# Shaping an antibody Fv against a bacterial pyrophosphokinase

The target is bacterial 2-amino-4-hydroxy-6-hydroxymethyldihydropteridine pyrophosphokinase: MSEAMEEKNVKEVALSLGSNVGDSYQTLLSSLKDLSRFVDDMKVSSFYRTDPMDMKYQPDFINLVVAGKTSISPDTLLKKVNSVEKKYGRARSIKYGPRTLDIDIILFGSEIVKRDDLVIPHPAFRRRLFVIEPLAEIAPEMKDPVDGKEVHEILKEARARFSNRIEKL

The starting Fv, numbered sequentially along each chain: VH: QVQLVQSGAEVKKPGSSVKVSCKASGGTSRNSFFSWVRQAPGQGLEWMGGIVPVPGIINYAQKFQGRVTITADESTSTAYMELSSLRSEDTAVYYCARNDFVKNFSFAFDIWGQGTMVTVSS VL: DIQMTQSPSTLSASVGDRVTITCRASQSIDKFLAWYQQKPGKAPKLLIYKASSLQSGVPSRFSGSGSGTEFTLTISSLQPDDFATYYCQQYEDSPFTFGGGTKVEIK

Predicted complex (target, then binder):
Amino acid sequence: MSEAMEEKNVKEVALSLGSNVGDSYQTLLSSLKDLSRFVDDMKVSSFYRTDPMDMKYQPDFINLVVAGKTSISPDTLLKKVNSVEKKYGRARSIKYGPRTLDIDIILFGSEIVKRDDLVIPHPAFRRRLFVIEPLAEIAPEMKDPVDGKEVHEILKEARARFSNRIEKL
Amino acid sequence: QVQLVQSGAEVKKPGSSVKVSCKASGGTSRNSFFSWVRQAPGQGLEWMGGIVPVPGIINYAQKFQGRVTITADESTSTAYMELSSLRSEDTAVYYCARNDFVKNFSFAFDIWGQGTMVTVSS
Amino acid sequence: DIQMTQSPSTLSASVGDRVTITCRASQSIDKFLAWYQQKPGKAPKLLIYKASSLQSGVPSRFSGSGSGTEFTLTISSLQPDDFATYYCQQYEDSPFTFGGGTKVEIK
């Protein structure tokens, strides 16, 4: 069947983006365009604001999550994500200053990867409301391959366990 | 399902301003890109600028910088475009257009308003 | 600003013809190109986004291809409803410029 052949190498992916330096909203929007070069059918969550835990001199983080499809490998995805981060890492413009952009690979189909340079699912995502809340907004039925739980279930459990302040913008 | 309904046609004198509204009905998305595109009689399409209403990120085409103001009122799901210091060459149909980032991230426009004719004559 | 050059500016065709419209960017726009259809007195309608992705509700006789600087819109078998003006638009970089348009007329 042509449908089966069309889906053969396509995987659903989830990426988490965060920024708390400079023009965070513009940085996130610009990076979304760059991610869309290699992530297809991209859905983008609302922006979320979170408190920077334990860091009294940092502004709040602005976070969002992307869900989409890709036919590239986890290794290639990591390289492309790192390239996008590097593009926005140290700004050369004084007006916009240095910017920090963090992009984490949260989920990659049903793949489980455990390497020094790449762990999928992201090892911390299940305790991060700033990942789970936005991910549940756009992909509530996406599954954690480790235990088969859907993101909406993971969110329910995380809300019961964690009280980090998070605001949907 | 979602429709963009624009304010009605306007006739203006040179040097005055016009403000066109664009109301989204049948749904709303906080993560949308609204743009204004104009078309002079017999001419092509010209992008003027756009806004992501939440959190209010605005971009203007350089040609219109200083004359155009784009705003949004999230509570009424309405975007606005105001063009000042009008000239006869600003006579055009002004369209609002939108893309919903939650459905499919793009700066291409999947929904358009009906257009607002603005005529600038002395 | 990125200049978008469409060709041809006018095209005469018959129902059933294969129609091809091209759009060239003055610099690379990757795949960030859209195609629109516009009929007289009406707003444009999105046909293709990201160079080759068909918008929901658009007939499959429309297809797009290309990347970088050269792009094409193809109508595999022209229908009476397809006589219109077609515009490409880049959205790689602001301002998001349009091509000059291609009017497809009845032969």

All structures and binding effects here are computational predictions, not experimental measurements.

## The VH loops and the hydrophobic patch

Problem: With the starting Fv as the template, what does VH I57V + F101W do?

Solution: The modelled interaction gets much weaker. In CDR-H2, the shorter VH Val57 keeps target Tyr25 but loses Leu29. In CDR-H3, VH Trp101 lies against target Leu29, Leu32, Val44 and Phe47, but the backbone hydrogen bond to Val44 disappears and the pose shifts. The added hydrophobic contact apparently cannot make up for these losses.

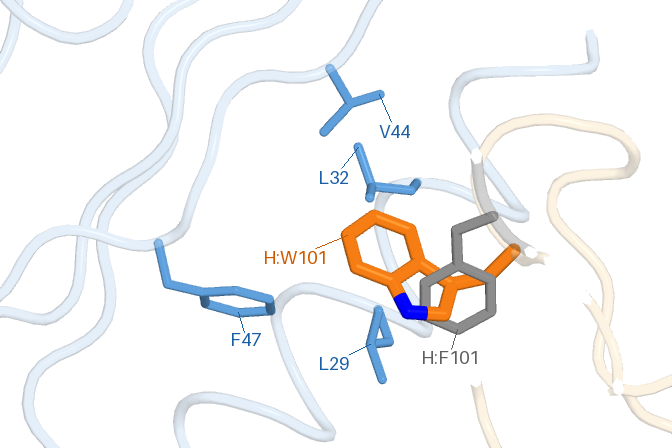
VH F101W near target Leu29, Leu32, Val44 and Phe47, with the old binder overlaid on the new pose (old side chain gray, new orange, target blue). Throughout, dashed lines are the polar contacts of just the one model drawn; the description keeps to bonds found in a majority of the models.

Problem: How does VH N59Q + N104L fare?

Solution: This mutant is expected to be a much weaker binder and cannot be placed reliably. In the template, VH Asn59 only grazes target Gln26, and VH Asn104 grazes Asp41 and Met42. Such light contacts do not explain the drop.

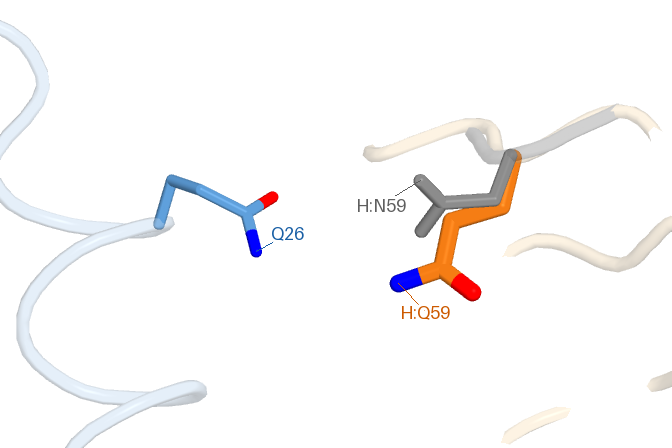
VH N59Q, overlaid on the template's pose, beside target Gln26.

Problem: What follows from VH F101W + F105T?

Solution: The modelled interaction gets far weaker, leaving the pose uncertain. The template's VH Phe105, in CDR-H3, nestles among target Leu32, Lys33, Ser36, Met42 and Val44 and forms a backbone hydrogen bond with Met42. A small, polar threonine probably cannot fill that space, though the tryptophan may contribute.

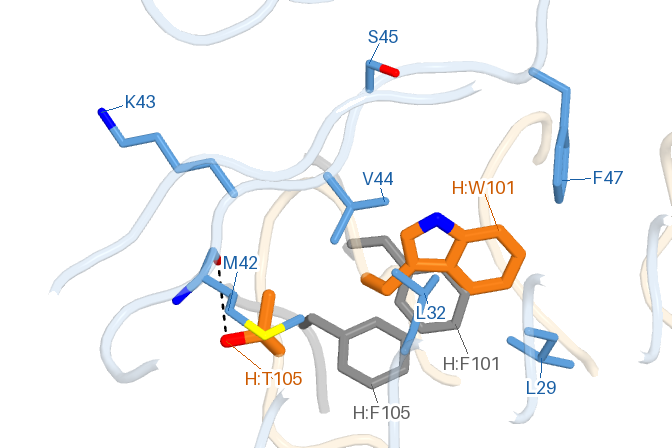
VH F105T + F101W near target Leu32, Met42, Val44 and Phe47.

Problem: What about VH V102A + K103I, in CDR-H3?

Solution: The mutant is expected to be a stronger binder and becomes the template. Before and after, VH position 102 only brushes target Lys43, Val44 and Ile138, and position 103 brushes Met42 and Lys43. These contacts do not explain the gain, although removing a positive charge near target Lys43 might help.

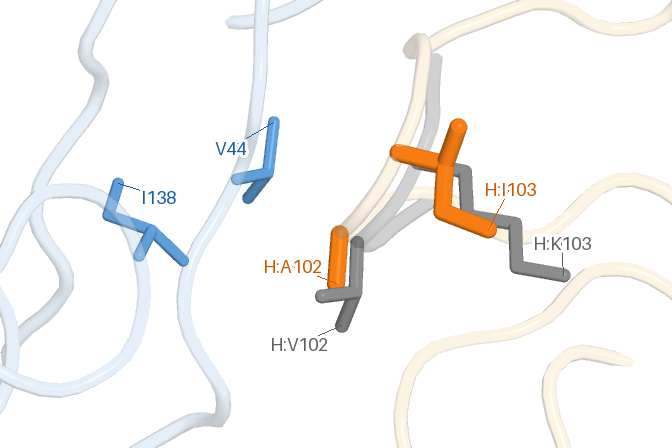
VH V102A + K103I near target Val44 and Ile138.

Problem: What happens with VH F105A + VL K50S?

Solution: The modelled interaction gets much weaker. VH Ala105 reaches only target Leu32 and loses the backbone bond to Met42. In CDR-L2, serine gives up VL Lys50's salt bridge to target Asp40 and its hydrogen bonds to the Ser36 and Val39 backbones. Either loss could be costly.

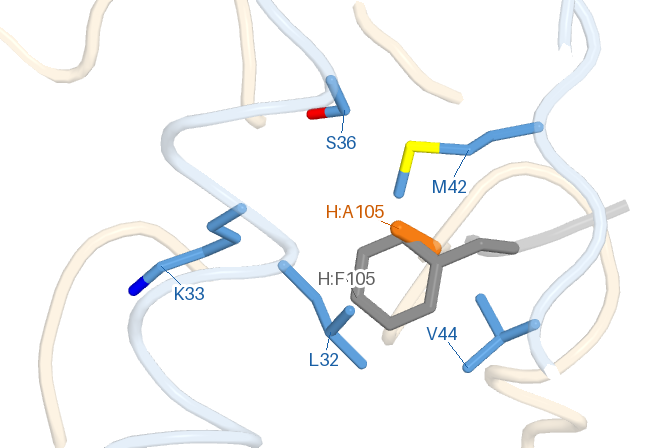
VH F105A among target Leu32, Lys33, Ser36, Met42 and Val44.

Problem: How does VH N31T + P55G + A102V + I103K compare?

Solution: A weaker binder is expected. In CDR-H1, VH Thr31 loses asparagine's contacts with target Ser45 and Ser46, while VH Gly55 loses proline's with Tyr25 and Phe47. The other edits undo the earlier CDR-H3 gain. The pose shifts, and VH Phe101's backbone bond to target Val44 breaks. No single edit can be blamed.

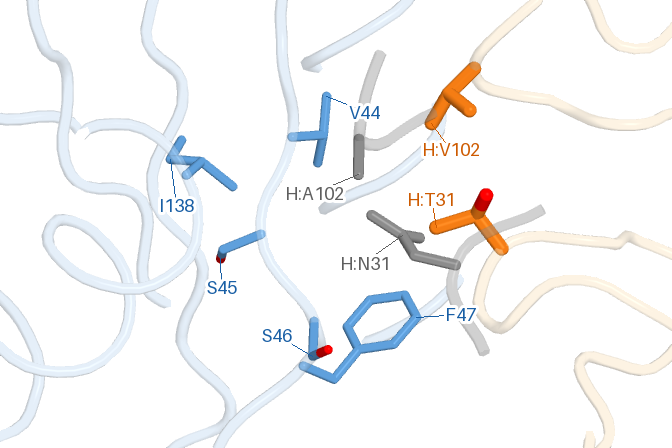
VH N31T + A102V near target Val44, Ser45, Ser46 and Phe47.

Problem: What does VH N31F + F105L do?

Solution: The modelled interaction gets far weaker, with no dependable pose. Phenylalanine lacks the amide through which VH Asn31 can bond to the target Ser45 backbone. VH Leu105 stays hydrophobic but may fit less well than a flat ring.

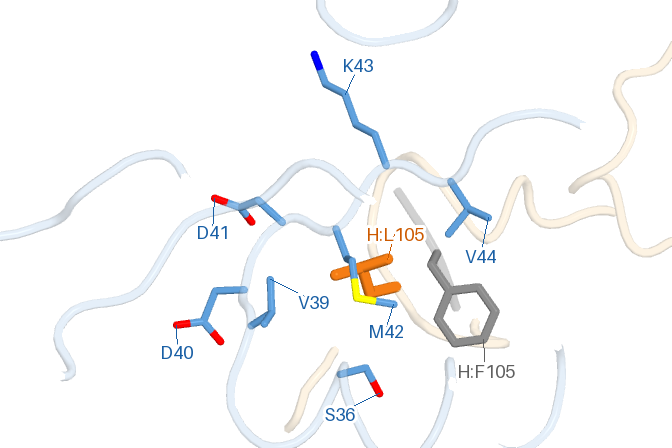
VH F105L, overlaid on the template's pose, near target Ser36, Met42 and Val44.

## The VL rim and the neighbouring CDR-H3

Problem: What comes of VH F105Y + VL E92S?

Solution: This mutant is expected to be a much weaker binder. VH Tyr105 keeps phenylalanine's contacts and adds a hydrogen bond to the target Lys33 backbone. In CDR-L3, VL Ser92 loses glutamate's salt bridges to target Lys33 and Arg37, although VL Asp93 picks up Lys33. The lost charge is a plausible cause, but so is a poorly accommodated tyrosine hydroxyl.

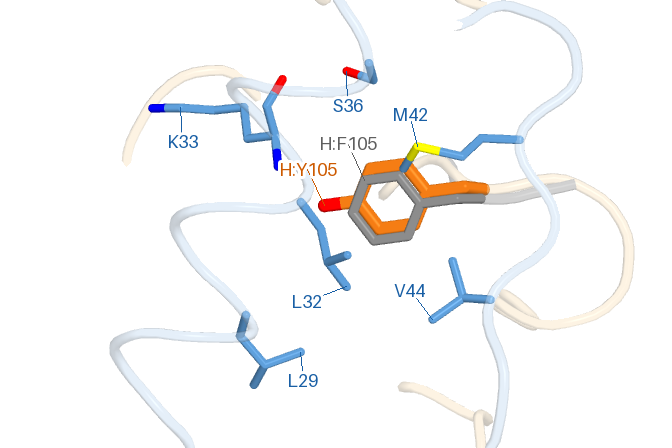
VH F105Y among target Leu32, Lys33, Ser36, Met42 and Val44.

Problem: And VH F101W + VL D30Y?

Solution: The modelled interaction stays about the same, so the template stands. VH Trp101 touches target Leu29 and this time keeps the Val44 backbone bond, suggesting that tryptophan alone need not explain the earlier losses. In CDR-L1, VL Tyr30 trades a salt bridge with target Arg37 for packing and a hydrogen bond to its backbone.

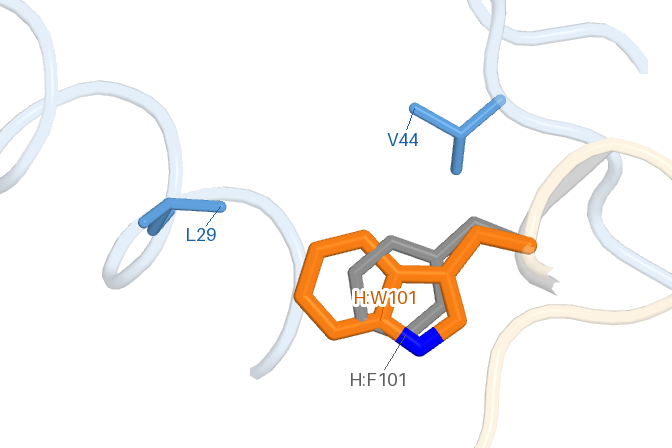
VH F101W beside target Leu29 and Val44.

Problem: What is the effect of VH F101M + N104Y with VL F32Y + Y91D?

Solution: A much weaker binder is expected, and its placement is unresolved. The edits alter the residue bonded to the target Val44 backbone, the VL ring resting on target Ser36 and Arg37, and two lightly engaged positions. Their effects cannot be separated.

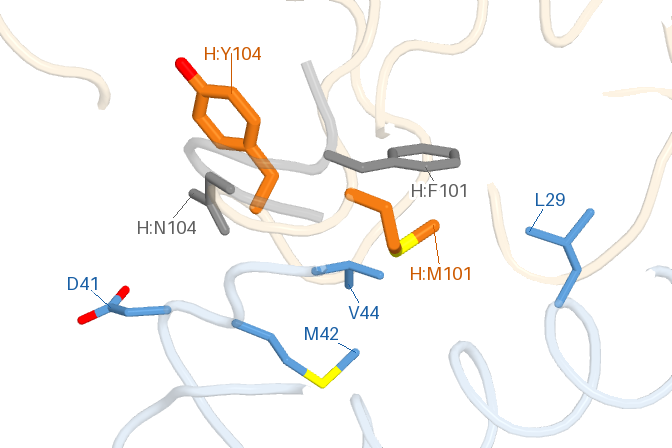
VH F101M + N104Y, overlaid on the template's pose, near target Leu29, Asp41, Met42 and Val44.

Problem: How does VH N104M + VL F32W fare?

Solution: The modelled interaction gets much weaker. VH Met104 makes no lasting contact, and the larger VL Trp32 leaves target Ser36 and Arg37 for Lys33. VH Phe105 also loses its backbone bond to target Met42, so the bulkier side chains may displace CDR-H3.

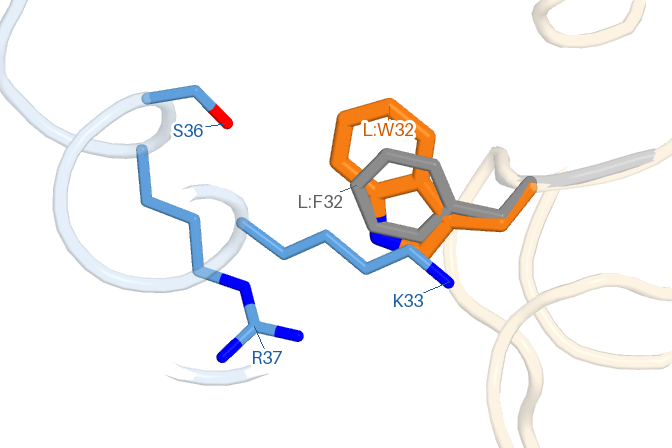
VL F32W near target Lys33, Ser36 and Arg37, with the old binder overlaid on the new pose.

Problem: What about VH I57T + N104S + F105N with VL E92M?

Solution: The mutant is expected to be a far weaker binder, with no trustworthy pose. Polar side chains replace VH Ile57 and Phe105, which both cover hydrophobic target residues, and VL Met92 has no charge to offer target Lys33 or Arg37. Several losses probably combine.

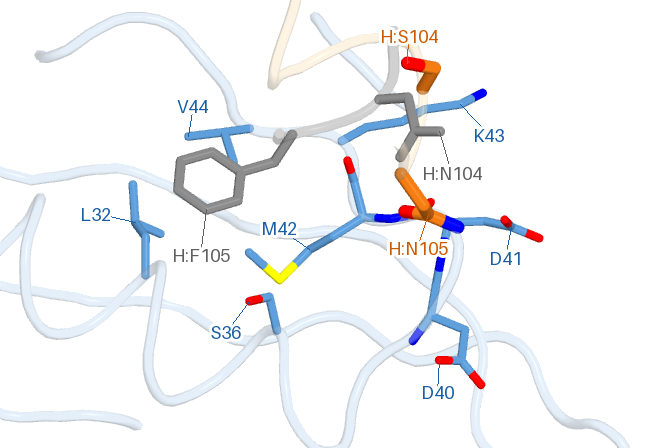
VH F105N + N104S, overlaid on the template's pose, near target Leu32, Ser36, Asp41 and Met42.

Problem: What does VL D30A + E92H change?

Solution: The modelled interaction gets weaker. Both salt bridges to target Arg37 vanish: VL Ala30 merely skims it, and VL His92 offers a hydrogen bond instead. VL Asp93 takes over the salt bridge to target Lys33. This basic patch seems to prefer acidic partners.

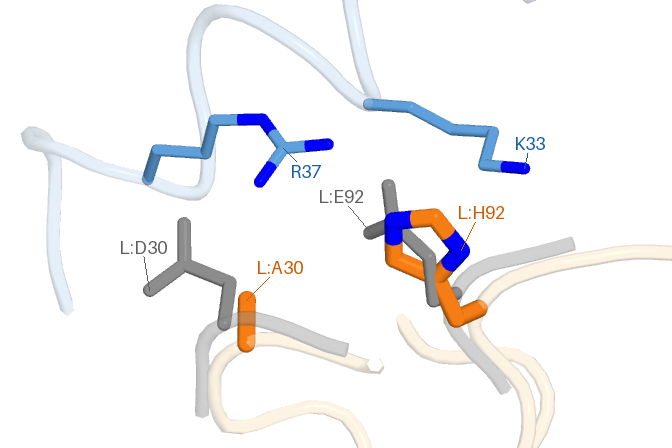
VL E92H + D30A beside target Lys33 and Arg37.

Problem: What results from VH P55L + F101L with VL F32H + E92Q?

Solution: A much weaker binder is expected. Both VH leucines preserve their predecessors' contacts. However, VL His32 loses its hold on target Ser36 and Arg37, and neutral VL Gln92 forfeits glutamate's salt bridges, which points tentatively to the VL edits.

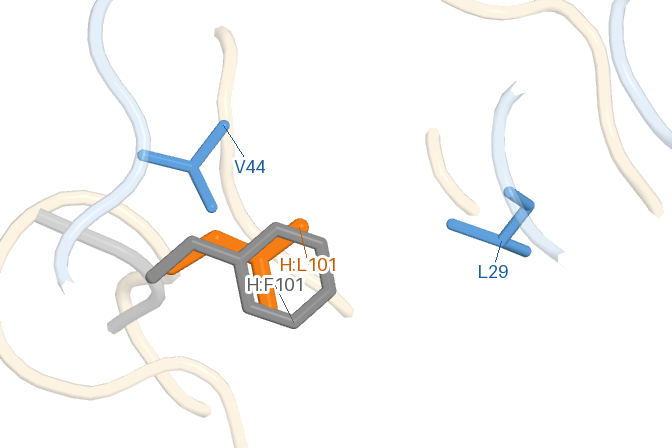
VH F101L beside target Leu29 and Val44.

Problem: How does VH A102W + VL K50H compare?

Solution: The modelled interaction gets weaker. VH Trp102 gains contact with target Ser45 and Glu137 and a hydrogen bond to the Val44 backbone. The shorter, mostly neutral VL His50 loses lysine's bonds to target Ser36, Val39 and Asp40. VL Lys31 steps in at Ser36 and Asp40, apparently without fully compensating.

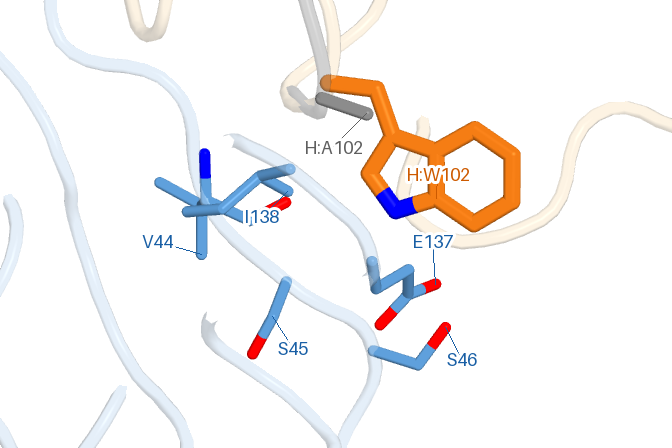
VH A102W near target Val44, Ser45, Glu137 and Ile138.

## CDR-H2 and CDR-H1 beside target Phe47

Problem: What happens with VH P55G + G56N?

Solution: This mutant is expected to be a stronger binder and becomes the template. VH Gly55 gives up proline's packing against target Tyr25 and Phe47, and VH position 56 remains unengaged. Instead, VH Val54 now meets both rings, and VH Asn31 reaches Phe47. The loop may settle differently, but P55G also appears in a weaker mutant, so context seems to matter.

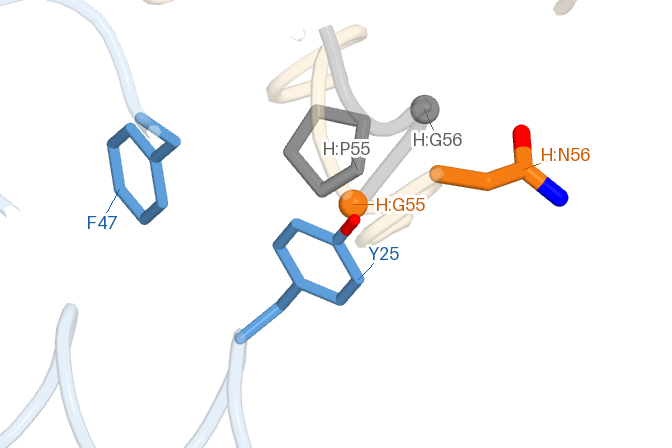
VH P55G + G56N near target Tyr25 and Phe47.

Problem: What does VH T28I + N31T + S106T + D110P do?

Solution: The modelled interaction gets stronger, and these edits are kept. VH Thr31 exchanges hydrogen bonds to the target Val44 and Ser45 backbones for packing against Ser46, while retaining Phe47. The other positions have no persistent target contact before or after and may influence loop shape. With N31T also present in a weaker mutant, the credit belongs to the combination.

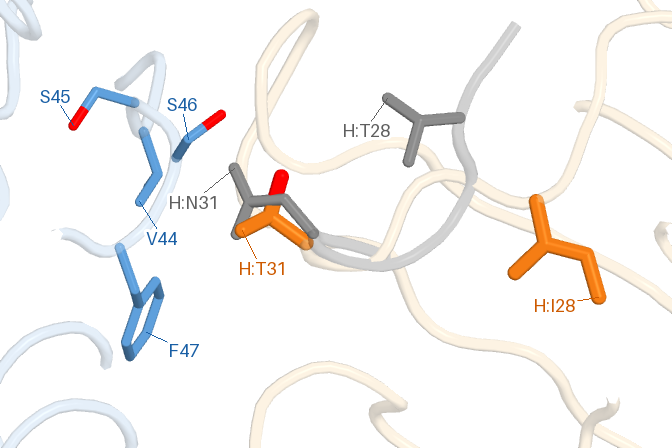
VH N31T + T28I near target Val44, Ser45, Ser46 and Phe47.

## The whole interface

The best design carries VH T28I + N31T + P55G + G56N + V102A + K103I + S106T + D110P, with VL unchanged. Its interface is predicted with confidence, and it is expected to be a much stronger binder than the starting Fv.

Its sequence is: VH: QVQLVQSGAEVKKPGSSVKVSCKASGGISRTSFFSWVRQAPGQGLEWMGGIVPVGNIINYAQKFQGRVTITADESTSTAYMELSSLRSEDTAVYYCARNDFAINFTFAFPIWGQGTMVTVSS VL: DIQMTQSPSTLSASVGDRVTITCRASQSIDKFLAWYQQKPGKAPKLLIYKASSLQSGVPSRFSGSGSGTEFTLTISSLQPDDFATYYCQQYEDSPFTFGGGTKVEIK

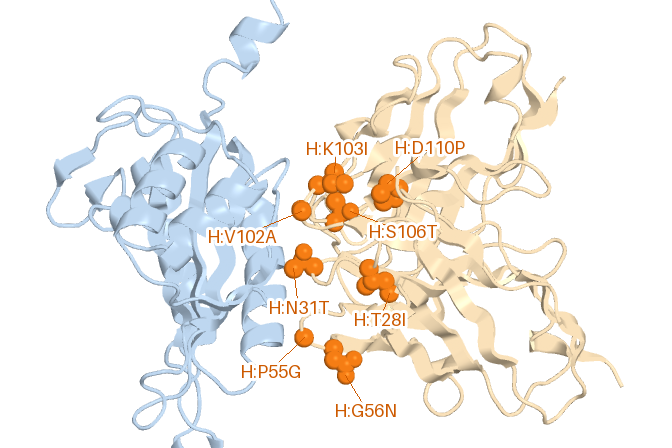
The final complex, with the target pale blue, the binder pale orange and side chains that differ from the start as orange spheres.

The predictions favor a hydrophobic centre. VH Phe105 sits among target Leu29, Leu32, Met42 and Val44, and backbone hydrogen bonds join VH positions 101 and 105 to target Val44 and Met42. Position 101 can accommodate phenylalanine or tryptophan. VH Val54 and Ile57 supply aliphatic cover for target Tyr25, Leu29 and Phe47.

At the rim, they favor complementary charges: VL Glu92 and Asp30 for the basic patch at target Lys33 and Arg37, and VL Lys50 for target Asp40. VL Phe32 provides a ring to lie against that basic patch.

They disfavor mutants that shrink VH Phe105 or make it polar, remove the charge of VL Glu92 or Lys50, or replace VL Phe32 or VH Asn104, although each was tested only alongside other edits. The predicted gains come from combinations at the edges of the VH loops that leave the core contacts intact.